# Fitting a minibinder to an HTH hxlR-type protein

How does a small protein grip a surface that mixes charges with greasy patches and a proline-rich loop? Charged groups need partners to repay the loss of water, nonpolar groups need a close fit, and exposed backbone needs well-aimed hydrogen bonds. This site on a bacterial HTH hxlR-type domain-containing protein poses all three demands to a 91-residue minibinder.

Target sequence: MIIDNSEMVFQIEEQQFHCAMDVTMHFIGGKWKTVVLWYLRNDKKRFSELKAHMPQITEKMLSIQLKQLEEDGLVNRVVYTSKPPLRVEYSLTEFGKTLLPLLNEIAGWGRKTGTEKGKIIKARE

Starting binder: QLISEKNKAELKKLIETLELPDNDDEKAKVIAQLKAVASNFIKDSDDALAFAQLAYNAYIIGDDDADQKVWNKASDKVKAYMEDFWEFMKQ

Backbone model:
């Protein structure tokens, strides 16, 4: 972006972003991050509960998405046990919750577009 | 301590370097690699497999429902080994 005839960039920590959209895509870009955040919008969830909402995602991909969202400060991963077996839940951070209005607009656009460009069918066909 | 420091370090290194599986065949290969290391300190093959499944669910994929299911069926010996490894991994 240009301010006072100078090219300006966003800097977050040691990373630079050439525009606001670049910042947005750093945090929520790709196929699965917004979908994961969407299913965390109302309550914390366990790994298997998230996987059940997204049957097309592999275990590998869900694990990667959750790790990246945690590293970027959008999702909390809370381990409840100091001993095995693993007991872990995922939830939105306060920072992650700032995305909720945007996620609602994205979901609204997706519903309208999917209905107008296609059709709604039963998933187990 | 039930597991030697050498075996704990080998298992940790394997966990840190294994590629995440894309399908059931790759998953079975990952679990087999974990079982091979576990067999260094767990003599019974079914117990070594149970330990490998617990390590996979907790440290590689992060699926606590799957981890709980294996835990519920695991022997007390397997549980003690997993608790020993878990304490090491906290470091």
């Amino acid at each position: 972006m240009i301010i006072d005839n100078s090219e300006m960039v966003f800097q977050i920590e040691e990373q630079q972003f050439h525009c606001a959209m670049d910042v947005t895509m750093h945090f929520i870009g790709g196929k699965w991050k917004t979908v994961v955040l969407w299913y965390l919008r109302n309550d914390k969830k366990r790994f298997s509960e998230l996987k059940a909402h997204m049957p097309q995602i592999t275990e590998k991909m869900l694990s990667i998405q959750l790790k990246q969202l945690e590293e970027d400060g959008l999702v909390n991963r809370v381990v409840y046990t100091s001993k095995p077996p693993l007991r872990v839940e995922y939830s939105l951070t306060e920072f992650g919750k700032t995305l909720l209005p945007l996620l609602n607009e994205i979901a609204g656009w997706g519903r309208k577009t999917g209905t107008e460009k296609g059709k709604i069918i039963k998933a187990r066909e | 301590q039930l597991i030697s420091e050498k075996n704990k370090a080998e298992l940790k290194k394997l966990i840190e370097t294994l590629e995440l599986p894309d399908n059931d065949d790759e998953k079975a290969k990952v679990i087999a690699q974990l079982k091979a290391v576990a067999s260094n300190f767990i003599k019974d093959s079914d117990d070594a497999l149970a330990f490998a499944q617990l390590a996979y669910n907790a440290y590689i994929i992060g699926d606590d429902d799957a981890d709980q299911k294996v835990w519920n069926k695991a022997s007390d010996k397997v549980k003690a080994y997993m608790e020993d490894f878990w304490e090491f991994m906290k470091q």

Every structure here is predicted, and every effect on binding comes from a model's assessment of the interface, not from measurement.

At the outset, binder L20, D22, K27, Y56 and I61 meet the target helix carrying E59, K60, S63 and I64. Binder D63, D64 and D65 lie around target R46, F47 and S48, while the binder's fourth and fifth helices flank the target loop from T81 to R87. Each variant is made from, and compared with, the best design so far. Swaps always refer to the binder.

## W86→F

Problem: Can a smaller aromatic stand in for tryptophan in the fifth helix?

Solution: The variant is predicted to bind worse and is dropped. Binder W86 lies against target S82, K83, P84 and L86 and hydrogen-bonds to the S82 backbone. Phenylalanine has less surface and no donor, which may explain why no reliable complex emerges.

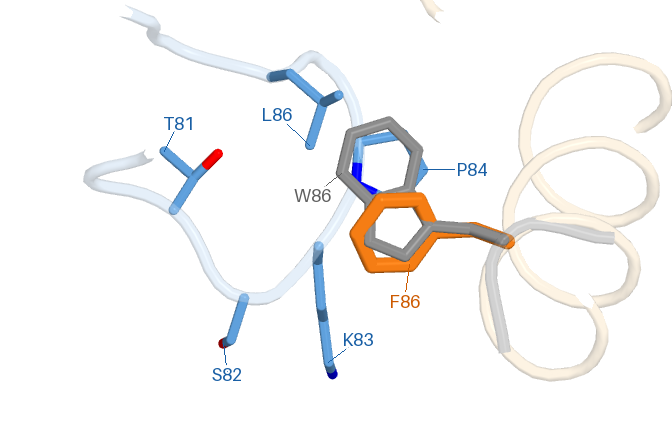
W86→F beside target T81, S82, K83, P84 and L86, with the old side chain gray, the new one orange and target residues blue. Throughout, dashed lines are the polar contacts of just the one model drawn; the text follows the consensus of the predictions, so the two can differ.

## D67→H

Problem: What happens when an acid in the fourth helix becomes histidine?

Solution: Computed binding goes up sharply, and H67 is carried forward. Both side chains touch target P85 and L86 and bond to the L86 backbone. Binder Q68 now joins those contacts and binder I61 reaches target F47, although binder D65 loses its bond to target S48. A compact, largely neutral ring plausibly suits this nonpolar spot better than a carboxylate.

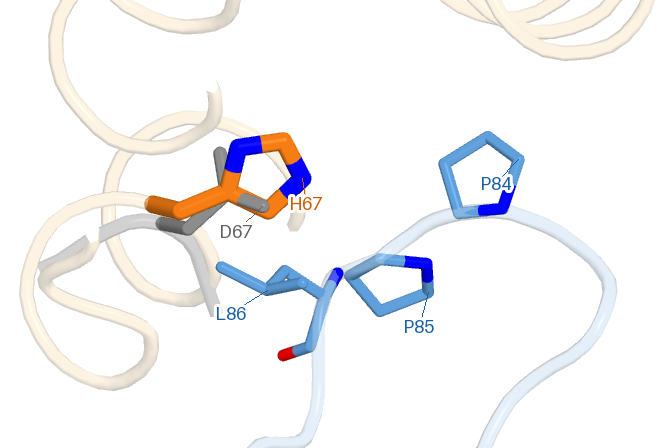
D67→H near target P84, P85 and L86.

## D22→I + A58→M + M82→H

Problem: How do two larger nonpolar side chains and a histidine fare?

Solution: They are far inferior by the score, and no dependable pose is found. Isoleucine cannot keep binder D22's salt bridge to target K60. Methionine adds bulk where binder A58 just grazes target R77 and L86, and histidine replaces a nonpolar contact with target P84. Any of these could matter.

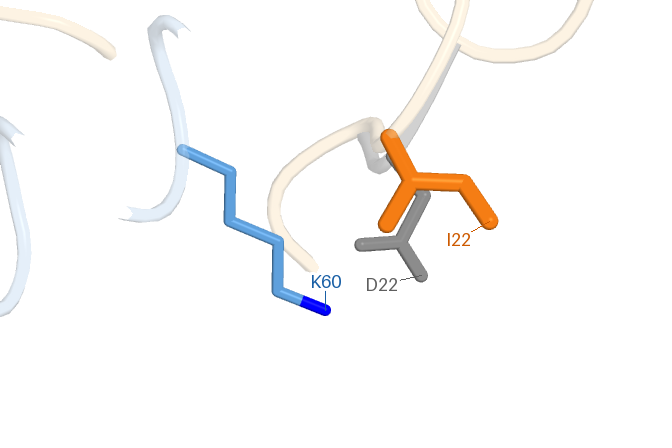
D22→I near target K60.

## L20→Y + G62→F + W71→L

Problem: Can two loop positions gain rings while the fourth helix loses one?

Solution: A much weaker binder is expected, and its placement is uncertain. Binder L20 rests on target K60 and I64, G62 skims target F47, V88 and Y90, and W71 covers target P84 and P85. The new rings may crowd their sites, while leucine offers the prolines no flat face.

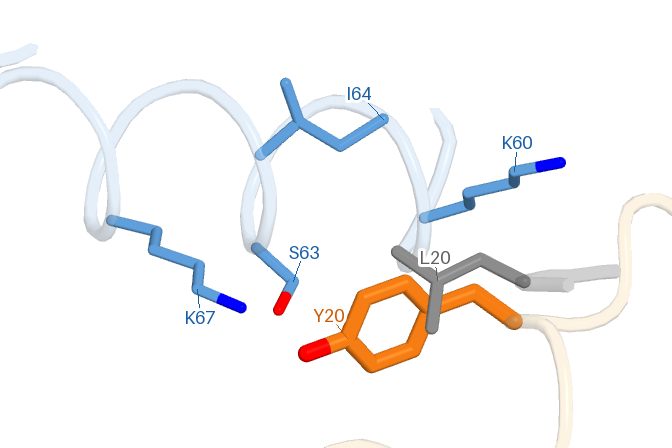
L20→Y among target K60, S63, I64 and K67.

## L20→A + D64→S + H67→Q

Problem: Does the interface accept three lighter side chains?

Solution: Computed binding falls steeply. Binder A20 reaches target K60 but not I64. Binder S64 bonds to the backbone of target L86 and V88 but gives up aspartate's packing and its salt bridge to target R46. Binder Q67 keeps histidine's contacts, yet binder Q68 loses its backbone bond. The missing charge pair is one suspect among several.

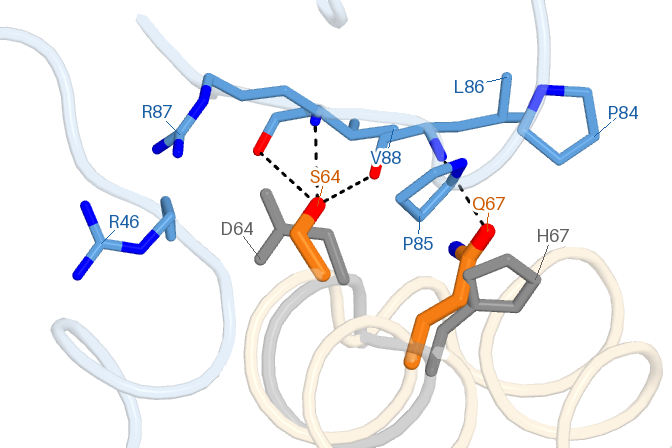
D64→S + H67→Q beside target R46 and P84 through V88.

## N57→H + W71→Y + M82→Y

Problem: What do two tyrosines and a histidine bring?

Solution: This variant is superior by the score, and all three swaps stay. Binder Y71 still covers target P84 and P85, Y82 still meets target P84, and H57 has no lasting contact. Aromatic faces often pair well with proline, but a few contacts disappear elsewhere, so the contacts alone do not explain the gain.

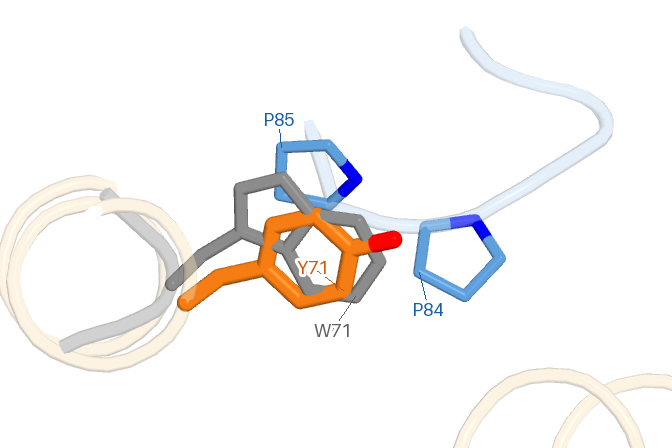
W71→Y near target P84 and P85.

## G62→S + Q68→L + E83→I + W86→Y

Problem: What follows from two new hydroxyls and two branched hydrocarbons?

Solution: The design is predicted to bind far worse. Binder S62 gains a hydrogen bond to target R77, and I83 still touches target P84. However, binder L68 cannot make glutamine's bonds to target R46 and the L86 backbone, and binder Y86 loses hold of target S82. These losses probably outweigh the new bond.

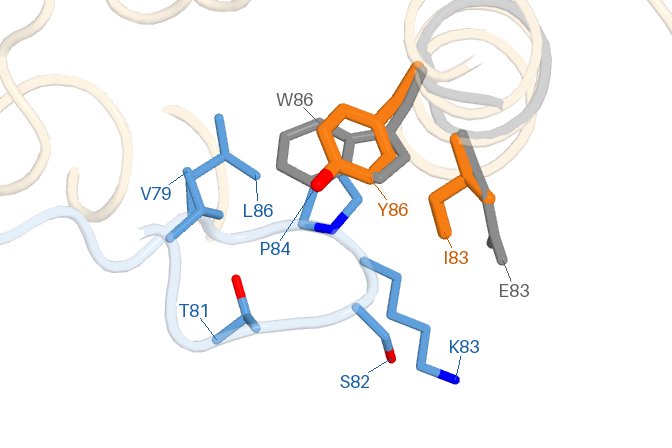
W86→Y + E83→I beside target V79, T81 through P84, and L86.

## G62→E + Y71→H + N72→F + E87→D

Problem: How does a new loop acid fare alongside three helix swaps?

Solution: A stronger binder is expected, and all four swaps are kept. Where glycine hardly reached the target, binder E62 forms a salt bridge with target R77, bonds to Y90 and lies against L86 and V88. Binder H71 keeps the proline contacts, while F72 and D87 make no steady ones. Two hydrogen bonds to the target helix vanish. Glutamate is the likeliest contributor, though it is not tested alone.

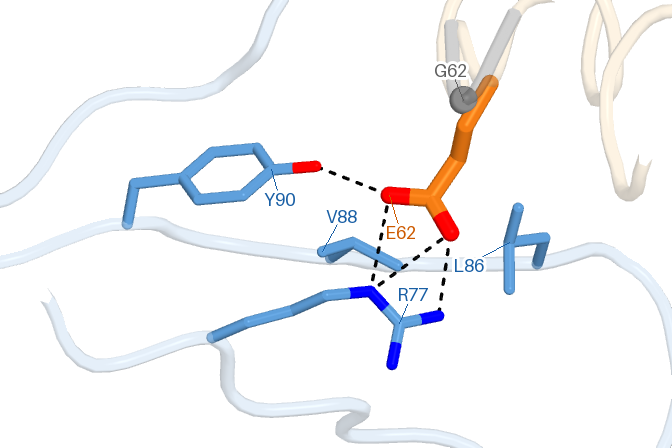
G62→E among target R77, L86, V88 and Y90.

## L20→K + Q68→Y + H71→F + E83→K

Problem: Is there a place for two lysines and two new aromatics?

Solution: Computed binding drops heavily, leaving no trustworthy pose. Lysine at binder 20 would face target K60, and at binder 83 it turns a salt bridge with target K83 into likely repulsion. Tyrosine may also disturb binder Q68's hydrogen bonds, and any effect of F71 on the target prolines is masked.

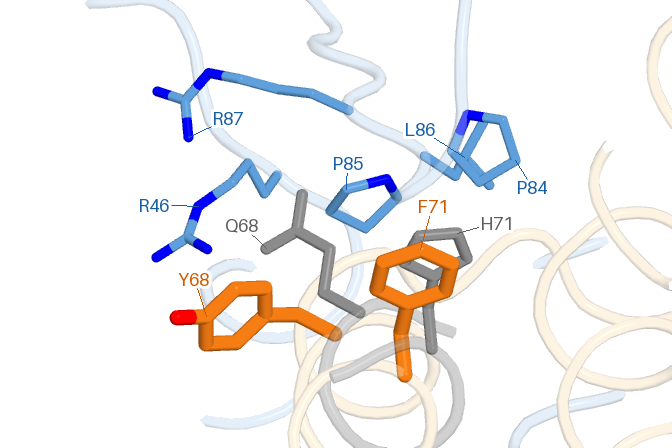
Q68→Y + H71→F beside target R46 and P84 through R87.

## E62→K + D65→S + E83→V

Problem: What if three binder acids are replaced at once?

Solution: The result is greatly inferior by the score, with no convincing complex. Binder E62, D65 and E83 pair with target R77, R46 and K83, respectively. None of the replacements can do so, and lysine would put a positive charge beside that first arginine. Lost charge complementarity is a reasonable inference.

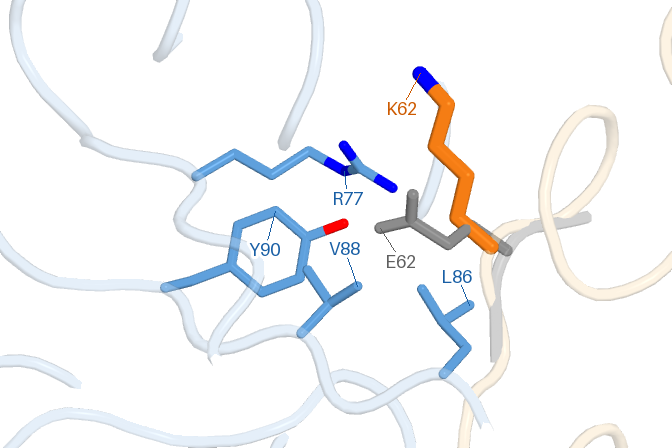
E62→K among target R77, L86, V88 and Y90.

## D22→E + Q68→G + K90→N

Problem: How does lengthening one side chain and shortening two play out?

Solution: Much worse binding is predicted. Binder E22 gains a salt bridge to target K60, but G68 loses all of glutamine's contacts and N90 drops the bond to the target S82 backbone. Binder E62 also slips from target L86, V88 and Y90. Glycine may additionally loosen the fourth helix.

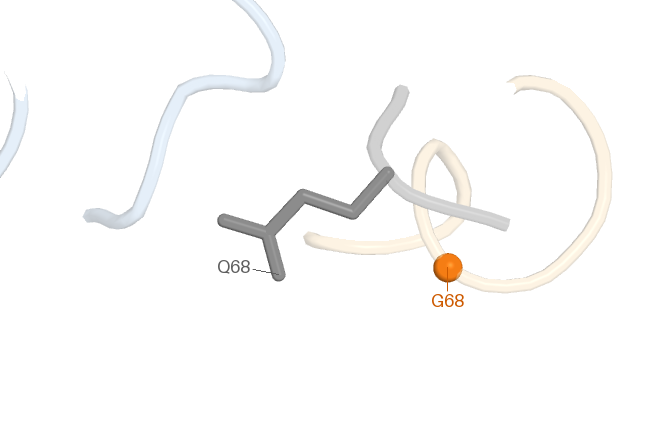
Q68→G with the old binder laid onto the new pose and no target residue near enough to draw.

## L20→I + A58→G + D63→E + Y82→L

Problem: Do mostly conservative swaps add up to a conservative change?

Solution: Computed binding goes down a long way, and the pose becomes unreliable. Binder D63 touches target F47 near the like-charged E59, so a longer acid might worsen repulsion. The other swaps reshape contacts with target K60, I64 and P84 and put glycine in the third helix. No single cause stands out.

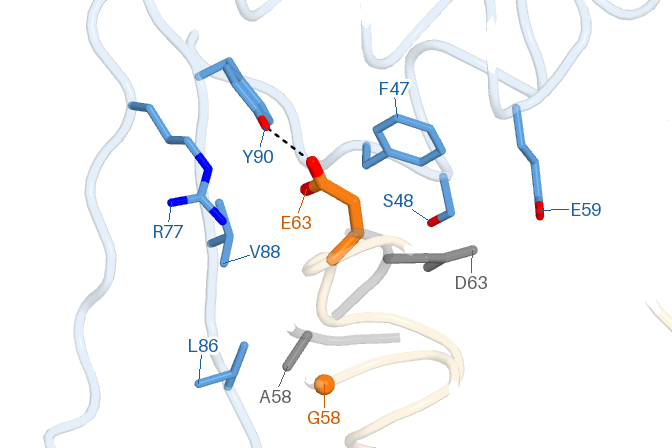
D63→E + A58→G near target F47, S48, E59, R77, L86, V88 and Y90.

## L20→V + H71→N + E83→W

Problem: Can two smaller side chains be traded for one large one?

Solution: This is expected to be a far weaker binder, and the model cannot place it reliably. Valine shortens binder 20's reach toward target K60 and I64, asparagine removes the ring over target P84 and P85, and tryptophan cannot form a salt bridge with target K83.

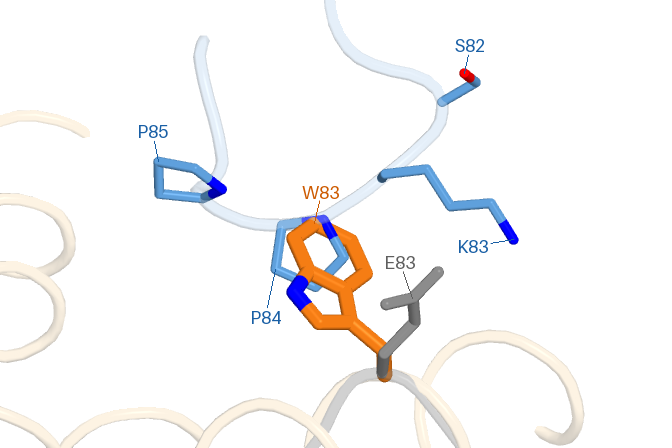
E83→W beside target S82 through P85, with the variant laid onto the earlier design's pose.

## D22→Q + H67→W + Q68→L

Problem: What comes of a neutral loop residue and a greasier fourth helix?

Solution: The variant is markedly inferior by the score and has no credible pose. Glutamine removes a negative charge near target K60. Binder H67 and Q68 both bond to the target L86 backbone, where tryptophan needs more room and leucine has no polar group to offer.

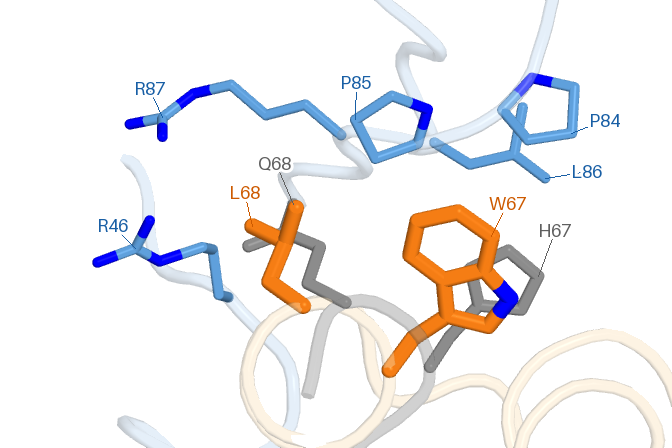
H67→W + Q68→L beside target R46 and P84 through R87.

## P21→A + K27→M + Y82→L

Problem: How do three aliphatic replacements affect the design?

Solution: It is predicted to bind much worse. Locally little changes: binder A21 still brushes target K60, M27 loses a faint contact with target E59, and L82 still meets target P84. Elsewhere two backbone bonds form, but binder I61 leaves target F47 and binder E62 leaves target L86 and V88, suggesting a less favorable seating.

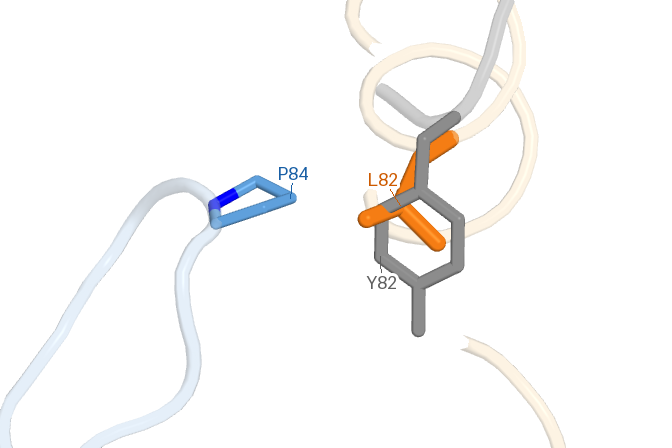
Y82→L near target P84.

## L20→M + P21→G + H71→L

Problem: What happens with a more flexible loop and leucine at 71?

Solution: Computed binding falls sharply, with no dependable complex. Methionine and glycine may loosen the binder loop facing target K60 and I64, while leucine removes the ring against target P84 and P85. Their shares cannot be separated.

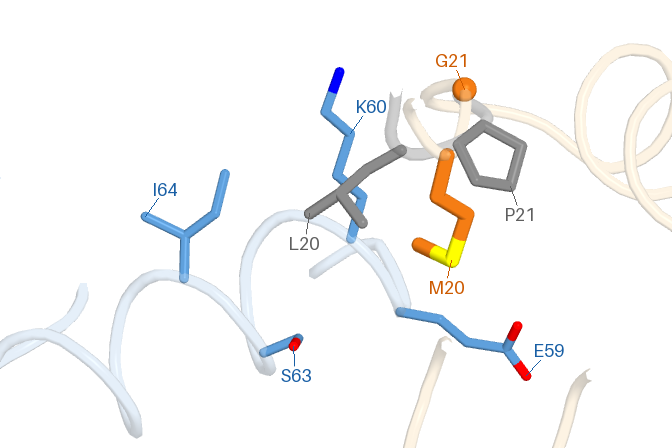
L20→M + P21→G near target E59, K60, S63 and I64.

## H67→W

Problem: What does tryptophan at 67 do alone?

Solution: A much weaker binder is expected, again without a reliable pose. Histidine nestles against target P85 and L86 while bonding to the backbone, and the larger ring probably cannot do both. This swap alone could account for the earlier loss with D22→Q + H67→W + Q68→L.

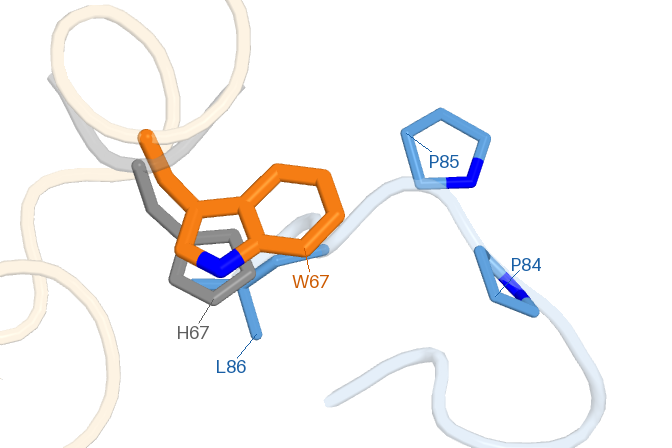
H67→W near target P84, P85 and L86.

## D22→E + S45→P + Y82→F + K90→Q

Problem: How do a longer acid, a proline, a phenylalanine and an amide combine?

Solution: Computed binding is about the same, so the swaps are not kept. Binder E22 gains the salt bridge to target K60, F82 still meets target P84, P45 makes no steady contact, and Q90 loses the bond to target S82. Unless effects cancel, that bond and the tyrosine hydroxyl look dispensable, pointing toward Q68→G in the earlier variant containing E22.

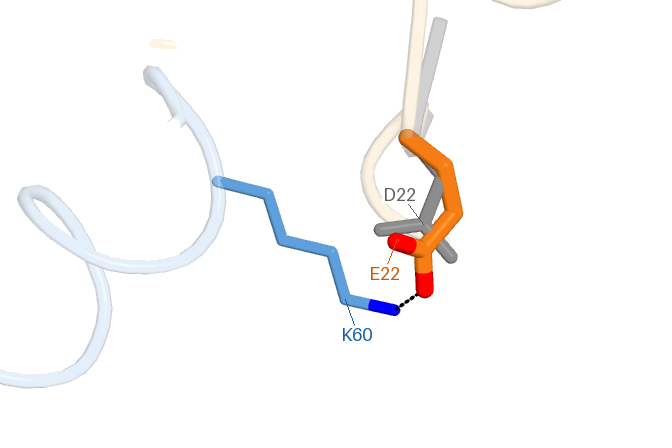
D22→E near target K60.

## T17→I

Problem: Does a more hydrophobic residue in the first helix matter?

Solution: Predicted binding is essentially unchanged, and threonine stays. Neither side chain makes steady contact with the target, which fits the lack of effect.

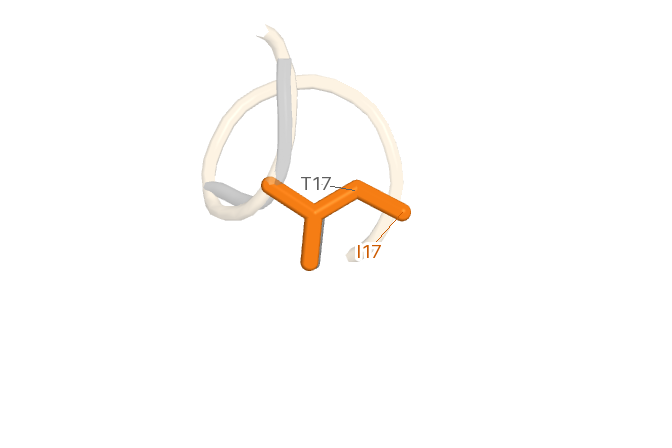
T17→I, with no target residue near enough to draw.

## What this target wants

The best design overall carries N57→H + G62→E + D67→H + W71→H + N72→F + M82→Y + E87→D. It has a confidently modelled interface and is predicted to bind far better than the start.

Final binder: QLISEKNKAELKKLIETLELPDNDDEKAKVIAQLKAVASNFIKDSDDALAFAQLAYHAYIIEDDDAHQKVHFKASDKVKAYYEDFWDFMKQ

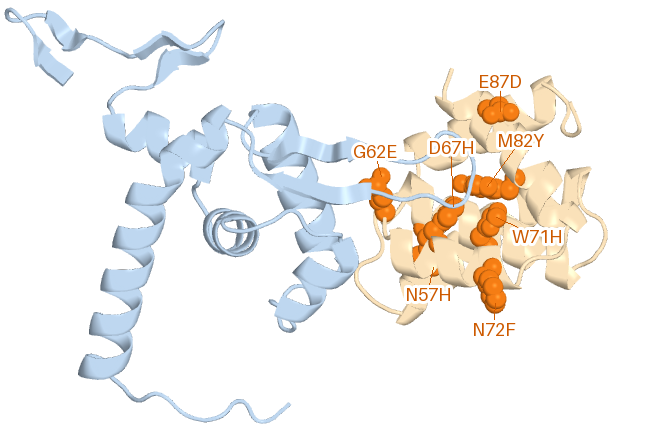
The final complex, with the target pale blue, the binder pale orange and side chains that differ from the start as orange spheres.

The predictions favor rings around the target's proline loop. Single swaps give the firmest evidence: histidine at binder 67 is preferred to aspartate or tryptophan, and tryptophan at 86 to phenylalanine. Combined swaps suggest histidine or tyrosine at 71, an aromatic at 82, and glutamine at 68 to bond with target R46 and the L86 backbone.

They also favor acids facing the target's bases: binder E62 opposite target R77, D64 and D65 opposite target R46, and E83 opposite target K83. Leucine at binder 20 appears to suit target K60 and I64, though it is never changed alone.

The changes to avoid, by these predictions, are positive charges beside the target's basic residues, excess bulk at binder 67, and swaps that strip the hydrogen bonds binder 68 and 86 make to the target loop.